# Side-chain swaps in a minibinder against a DNA ligase D phosphoesterase domain

The target, from a Nocardioides DNA ligase D 3'-phosphoesterase domain-containing protein: MSASIFVVQRHRATTLHFDLRLEVDGVLASWAVPKEPSTDPQVKRLAVQVDDHELAHATYEDENKSIWDHGTYDSLTEPDAATAIAAGHLKFELHGARLTGVFALTRTRMNGDPKNWILVKVSGHGG

The starting 64-residue minibinder: QNPLEKFFEDAEKVFKTPKEVLDMFIQMGLYKFAKEGEDPKKVKKDVKNLFKKYLEWREKKLKQ

The site spans strands and neighboring loops. Binder helix 1 sets F7 and F15 against target M110. On helix 2, Q27 hydrogen-bonds to the backbone of target K44 and L46, Y31 rests on target A32 and V48, and E20 and D23 form salt bridges with target lysines.

Residues belong to the binder unless marked as the target's. Each mutant is built on and compared with the current lead, initially the starting design. All structures and outcomes here are computed predictions, not laboratory measurements.

## V14→I

What does a slightly larger branched side chain do on helix 1?

Result: The swap is predicted to improve binding, and this mutant becomes the current lead. V14 makes a backbone hydrogen bond to target K44, whereas I14 lies against target T108 and M110. The extra carbon probably helps it reach this loop's nonpolar surface.

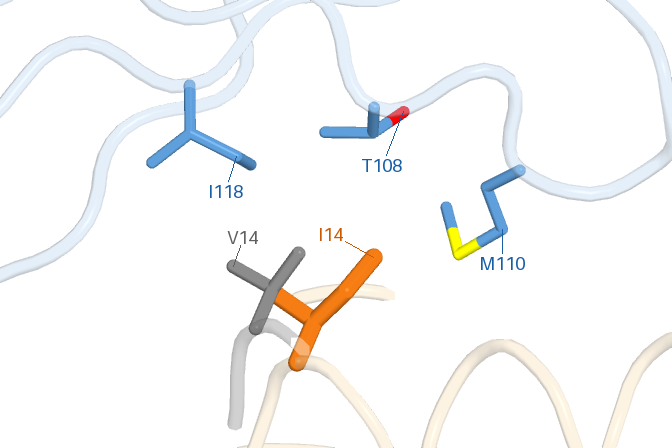
V14→I, with the old side chain in gray, the new in orange, and target T108, M110 and I118 in blue. These views use one predicted model apiece and draw its polar contacts as dashes; the text goes by what most predictions agree on, which may be fewer bonds.

## A34→T

How does threonine compare with alanine at this helix 2 position?

Result: Predicted binding is about the same, so A34 stays. Alanine grazes target T15 and H17, and threonine's closer contact with target T15 brings no evident benefit.

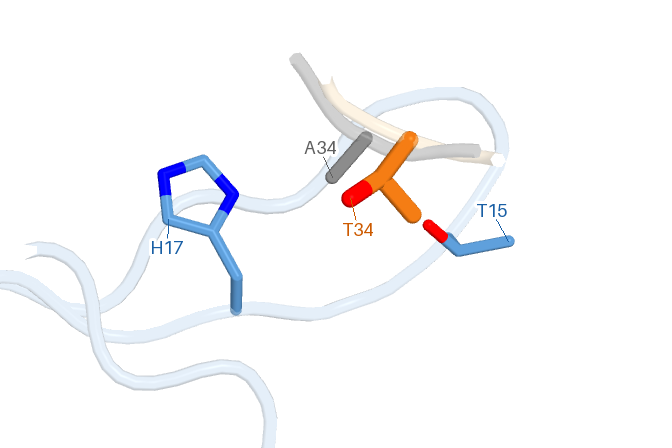
A34→T beside target T15 and H17.

## F7→W + L30→H

What comes of a larger ring on helix 1 and a polar ring on helix 2?

Result: The calculation disfavors the pair. W7 keeps the contacts with target M110 and N111. H30 leaves target K35 for target P34 and hydrogen bonds to target T15 and the target L16 backbone, while I14 loses target M110. The new bonds may not repay the lost packing.

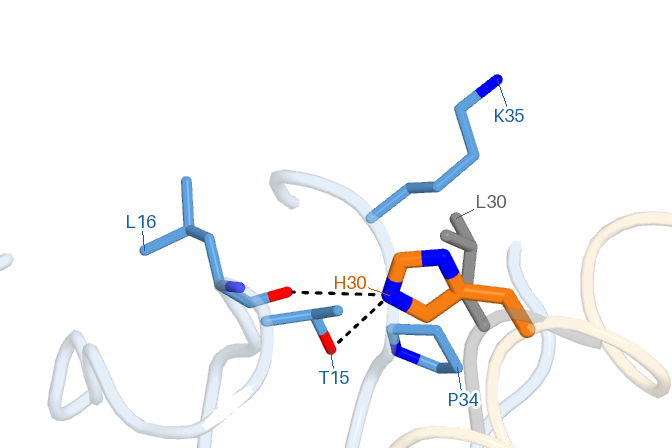
L30→H among target T15, L16, P34 and K35.

## F15→I + Q27→R

What if helix 1 gives up a ring and helix 2 gains a positive charge?

Result: This mutant is predicted to impair binding severely. In the current lead, F15 touches target K44 and Q27 bonds to the backbone of target K44 and L46. The mutant cannot be placed reliably, so its contacts are unknown and neither swap can be singled out.

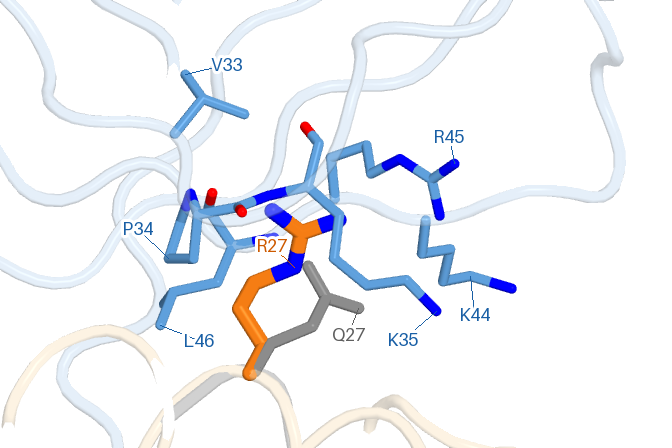
Q27→R laid onto the earlier design's pose, near target K35, K44, R45 and L46.

## M28→F

Does an aromatic ring in place of this helix 2 methionine matter?

Result: The calculation shows no real preference, and M28 remains. Both side chains cover target L46 and M110, and phenylalanine also reaches target N116. Either hydrophobic shape seems adequate.

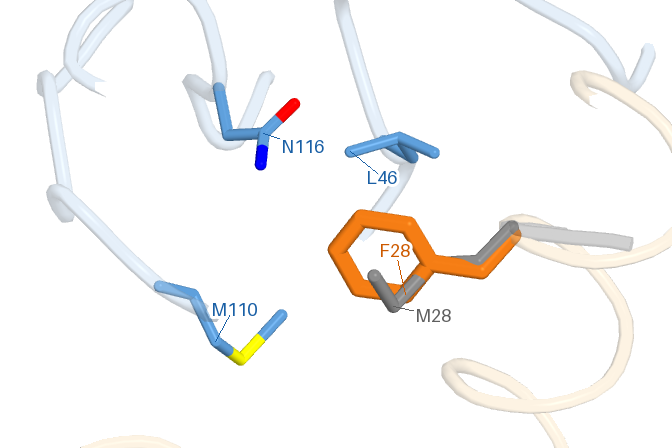
M28→F with target L46, M110 and N116.

## F33→W + A34→S

How do a bulkier ring and a small hydroxyl fare side by side on helix 2?

Result: Predicted binding hardly moves, and neither swap is kept. W33 covers target T14 and T15 as F33 does, and S34, like alanine, only brushes target T15 and H17.

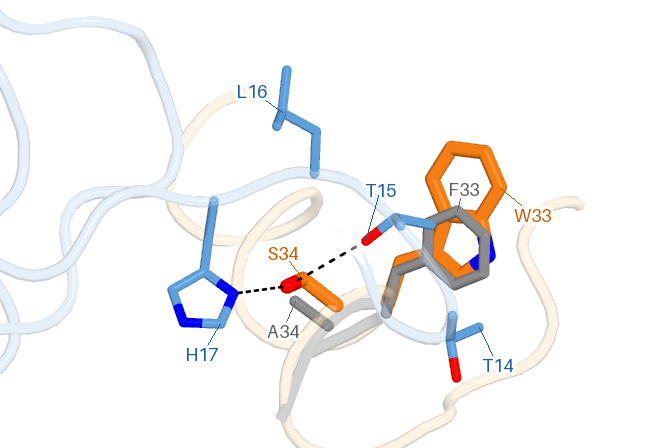
F33→W + A34→S facing target T14, T15 and H17.

## F33→Y + A34→I

What about tyrosine and isoleucine at the same positions?

Result: The pair is roughly neutral in the calculation, so the current lead stands. Y33 retains target T14 and T15, while I34 sits more snugly than alanine against target T15 and H17. This edge of the site appears tolerant.

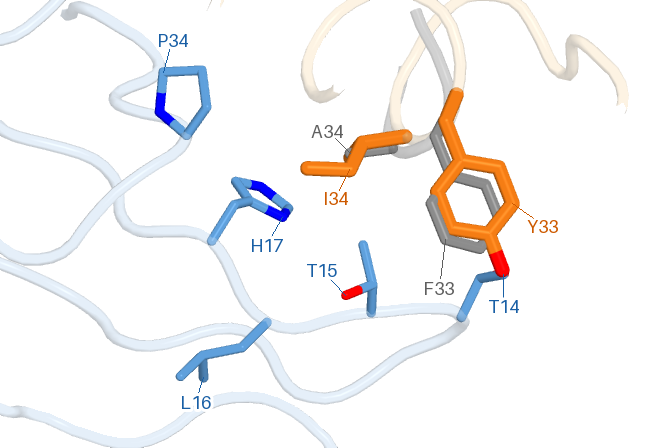
F33→Y + A34→I near target T14, T15, H17 and P34.

## M24→Q + F33→I

What happens when helix 2 trades methionine for an amide and a ring for a branched chain?

Result: The calculation favors this mutant, which becomes the current lead. M24 lies against target L46, M110 and I118, whereas Q24 only skims the surface. I33 keeps target T15 but loses target T14, and F15 gains target I118. These mostly lighter contacts do not readily explain the gain.

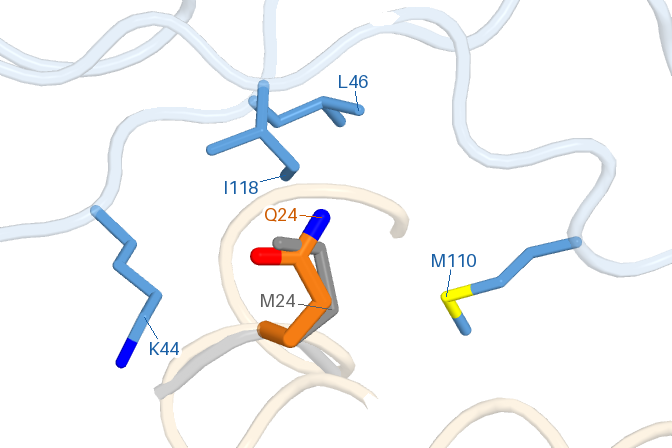
M24→Q amid target K44, L46, M110 and I118.

## Q27→L

How does a nonpolar side chain of similar size compare with this helix 2 glutamine?

Result: Leucine is strongly disfavored by the calculation, and no dependable bound arrangement emerges. Q27 nestles against target K35, R45 and L46 and bonds to the target backbone. Leucine's side chain cannot hydrogen-bond, which suggests the amide is an anchor.

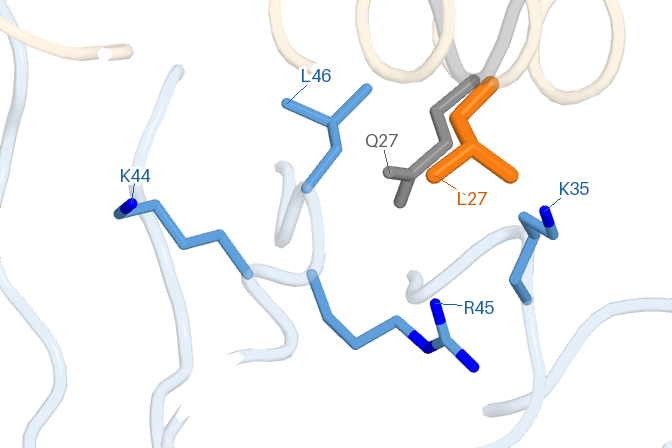
Q27→L overlaid on the earlier design's pose, with target K35, K44, R45 and L46.

## Q24→M

What does restoring methionine do with I33 in place?

Result: Predicted binding is essentially unchanged, and Q24 stays. Methionine regains target L46, M110 and I118 without outperforming the loosely engaged glutamine. This hints that F33→I supplies much of the earlier gain.

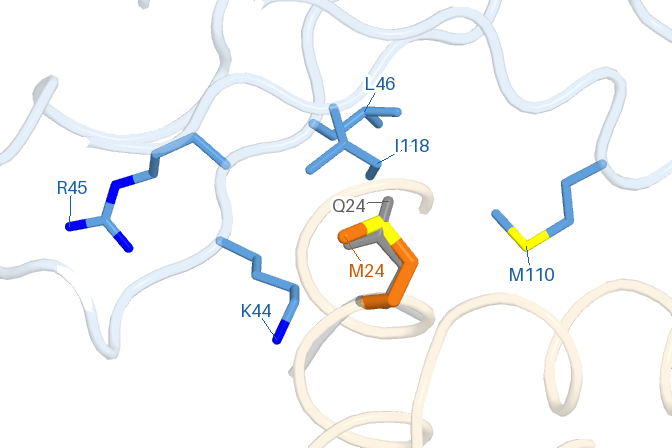
Q24→M next to target K44, L46, M110 and I118.

## F7→T + F15→Y

What follows when two helix 1 phenylalanines become hydroxyl-bearing residues?

Result: Together the swaps are predicted to impair binding. T7 replaces packing against target M110 and N111 with a hydrogen bond to the latter. Y15 holds target K44 and I118 but loses target M110. Although A11 picks up that methionine and I14 gains target I118, this may not replace the aromatic cover.

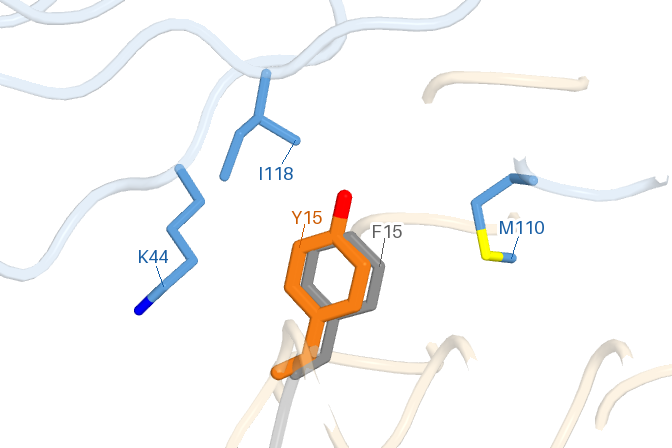
F15→Y beside target K44, M110 and I118.

## F15→V + Y31→L

What if a ring on each helix becomes aliphatic?

Result: The calculation heavily disfavors this mutant. V15 loses target M110 and I118 and scarcely reaches target K44. L31 keeps target A32 and V48 and adds target P34 and L46, while I14, Q24 and Q27 also gain contacts. Shrinking position 15 is a plausible cause, though it is not tested alone.

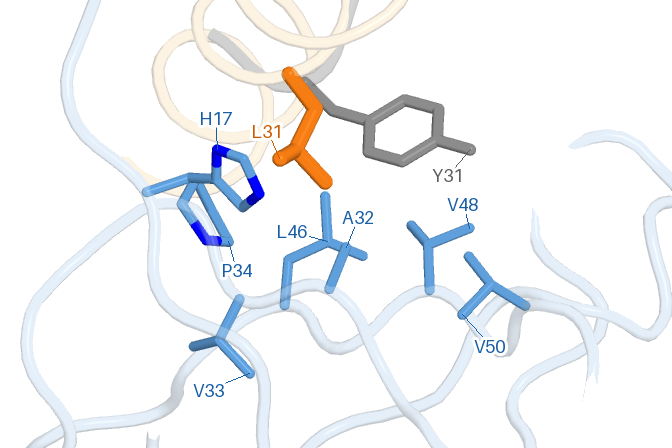
Y31→L among target A32, P34, L46 and V48.

## D10→W + F15→W

How does helix 1 fare with two tryptophans?

Result: Binding is predicted to suffer greatly, with no trustworthy placement of the mutant. In the current lead, D10 lightly brushes target R109 and M110, while F15 fits against target K44, M110 and I118. Crowding is possible, but there are no new contacts to confirm it.

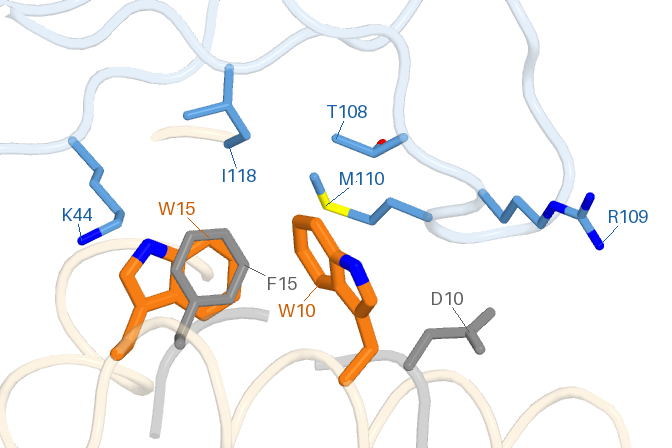
D10→W + F15→W near target K44, R109, M110 and I118.

## D23→S + K35→M

What is the effect of removing two charges from helix 2?

Result: The pair is predicted to improve binding and is carried into the current lead. M35 keeps lysine's contact with target H17 and adds target A32, which plausibly suits a nonpolar chain. S23 gives up the salt bridge to target K35. Around target K44, Q24 gains a backbone hydrogen bond, E20 trades its salt bridge for packing, and F15 loses contact. Neither swap can be credited alone.

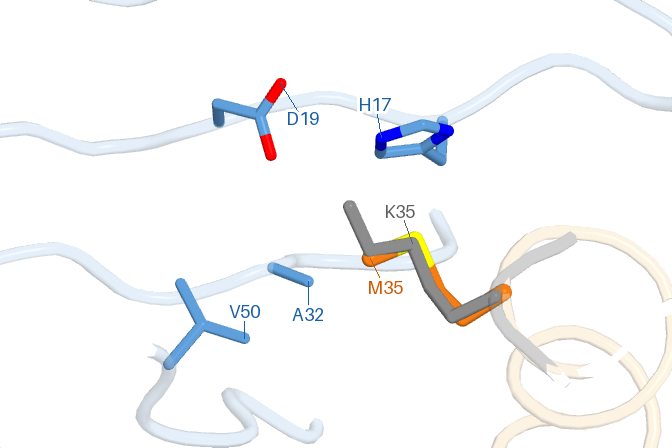
Binder K35→M with target H17, D19, A32 and V50.

## Q24→M, with S23 and M35

How does methionine compare with glutamine in this setting?

Result: This time the calculation disfavors it, so Q24 remains. M24 touches target M110 but forfeits the bond to the target K44 backbone. F15 and the E20 salt bridge return to target K44, yet D10 loses its bond to the target N111 backbone and M28 loses target M110. Glutamine's value apparently depends on whether its surroundings let it hydrogen-bond.

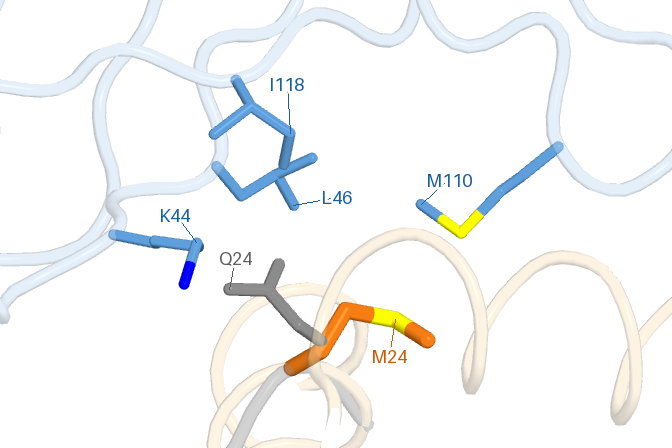
Q24→M alongside target K44, L46, M110 and I118.

## A11→W + Y31→I

What happens when helix 1 gains a ring and helix 2 loses one?

Result: The swaps are predicted to impair binding sharply, leaving the bound position uncertain. In the current lead, A11 just reaches target M110 and Y31 covers target A32 and V48. Tryptophan may not fit, or isoleucine may cover the strands poorly, but the two effects cannot be separated.

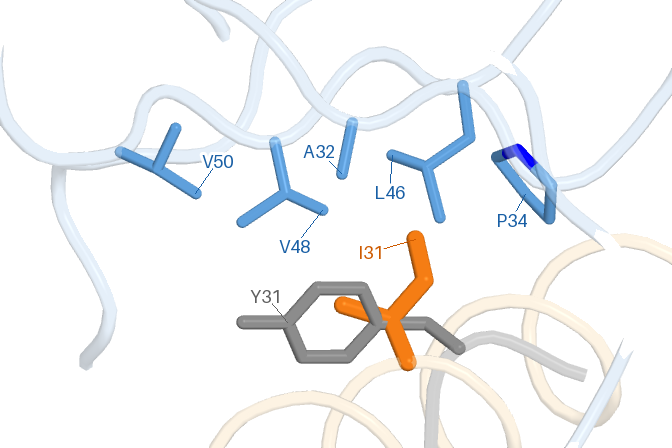
Y31→I near target A32, P34, L46 and V48.

## What does this target want from a binder?

The best design overall carries V14→I + D23→S + M24→Q + F33→I + K35→M. It is strongly favored over the start by the calculation, and its interface is modelled with confidence.

Its sequence: QNPLEKFFEDAEKIFKTPKEVLSQFIQMGLYKIAMEGEDPKKVKKDVKNLFKKYLEWREKKLKQ

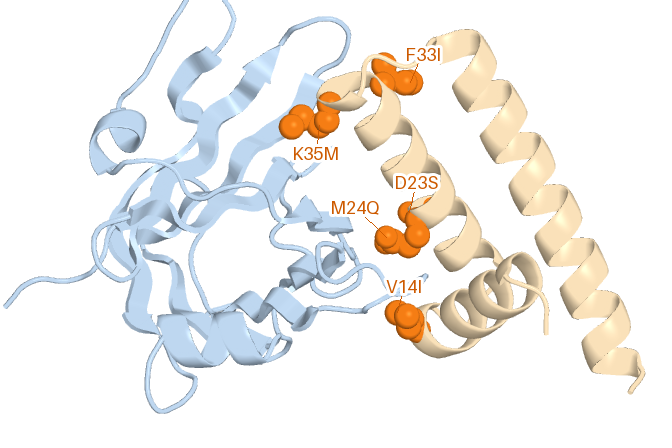
The final complex, with the target in pale blue, the binder in pale orange, and side chains that differ from the start as orange spheres.

The predictions favor hydrophobic cover over target L46, M110 and I118, supplied by F7, I14, F15 and methionine or phenylalanine at 28. They also favor amides that reach the target backbone, namely Q27 and, alongside S23 and M35, Q24. Y31 and M35 cover the strand surface around target A32, while positions 33 and 34 tolerate varied side chains. The starting salt bridges appear dispensable.

The calculation argues against leucine at 27. Every mutant replacing F7, F15, L30 or Y31, or placing tryptophan at 10 or 11, is also disfavored, although each involves a second swap. Extra contacts alone do not reliably improve predicted binding, so the safer course is to preserve the aromatic packing and backbone hydrogen bonds.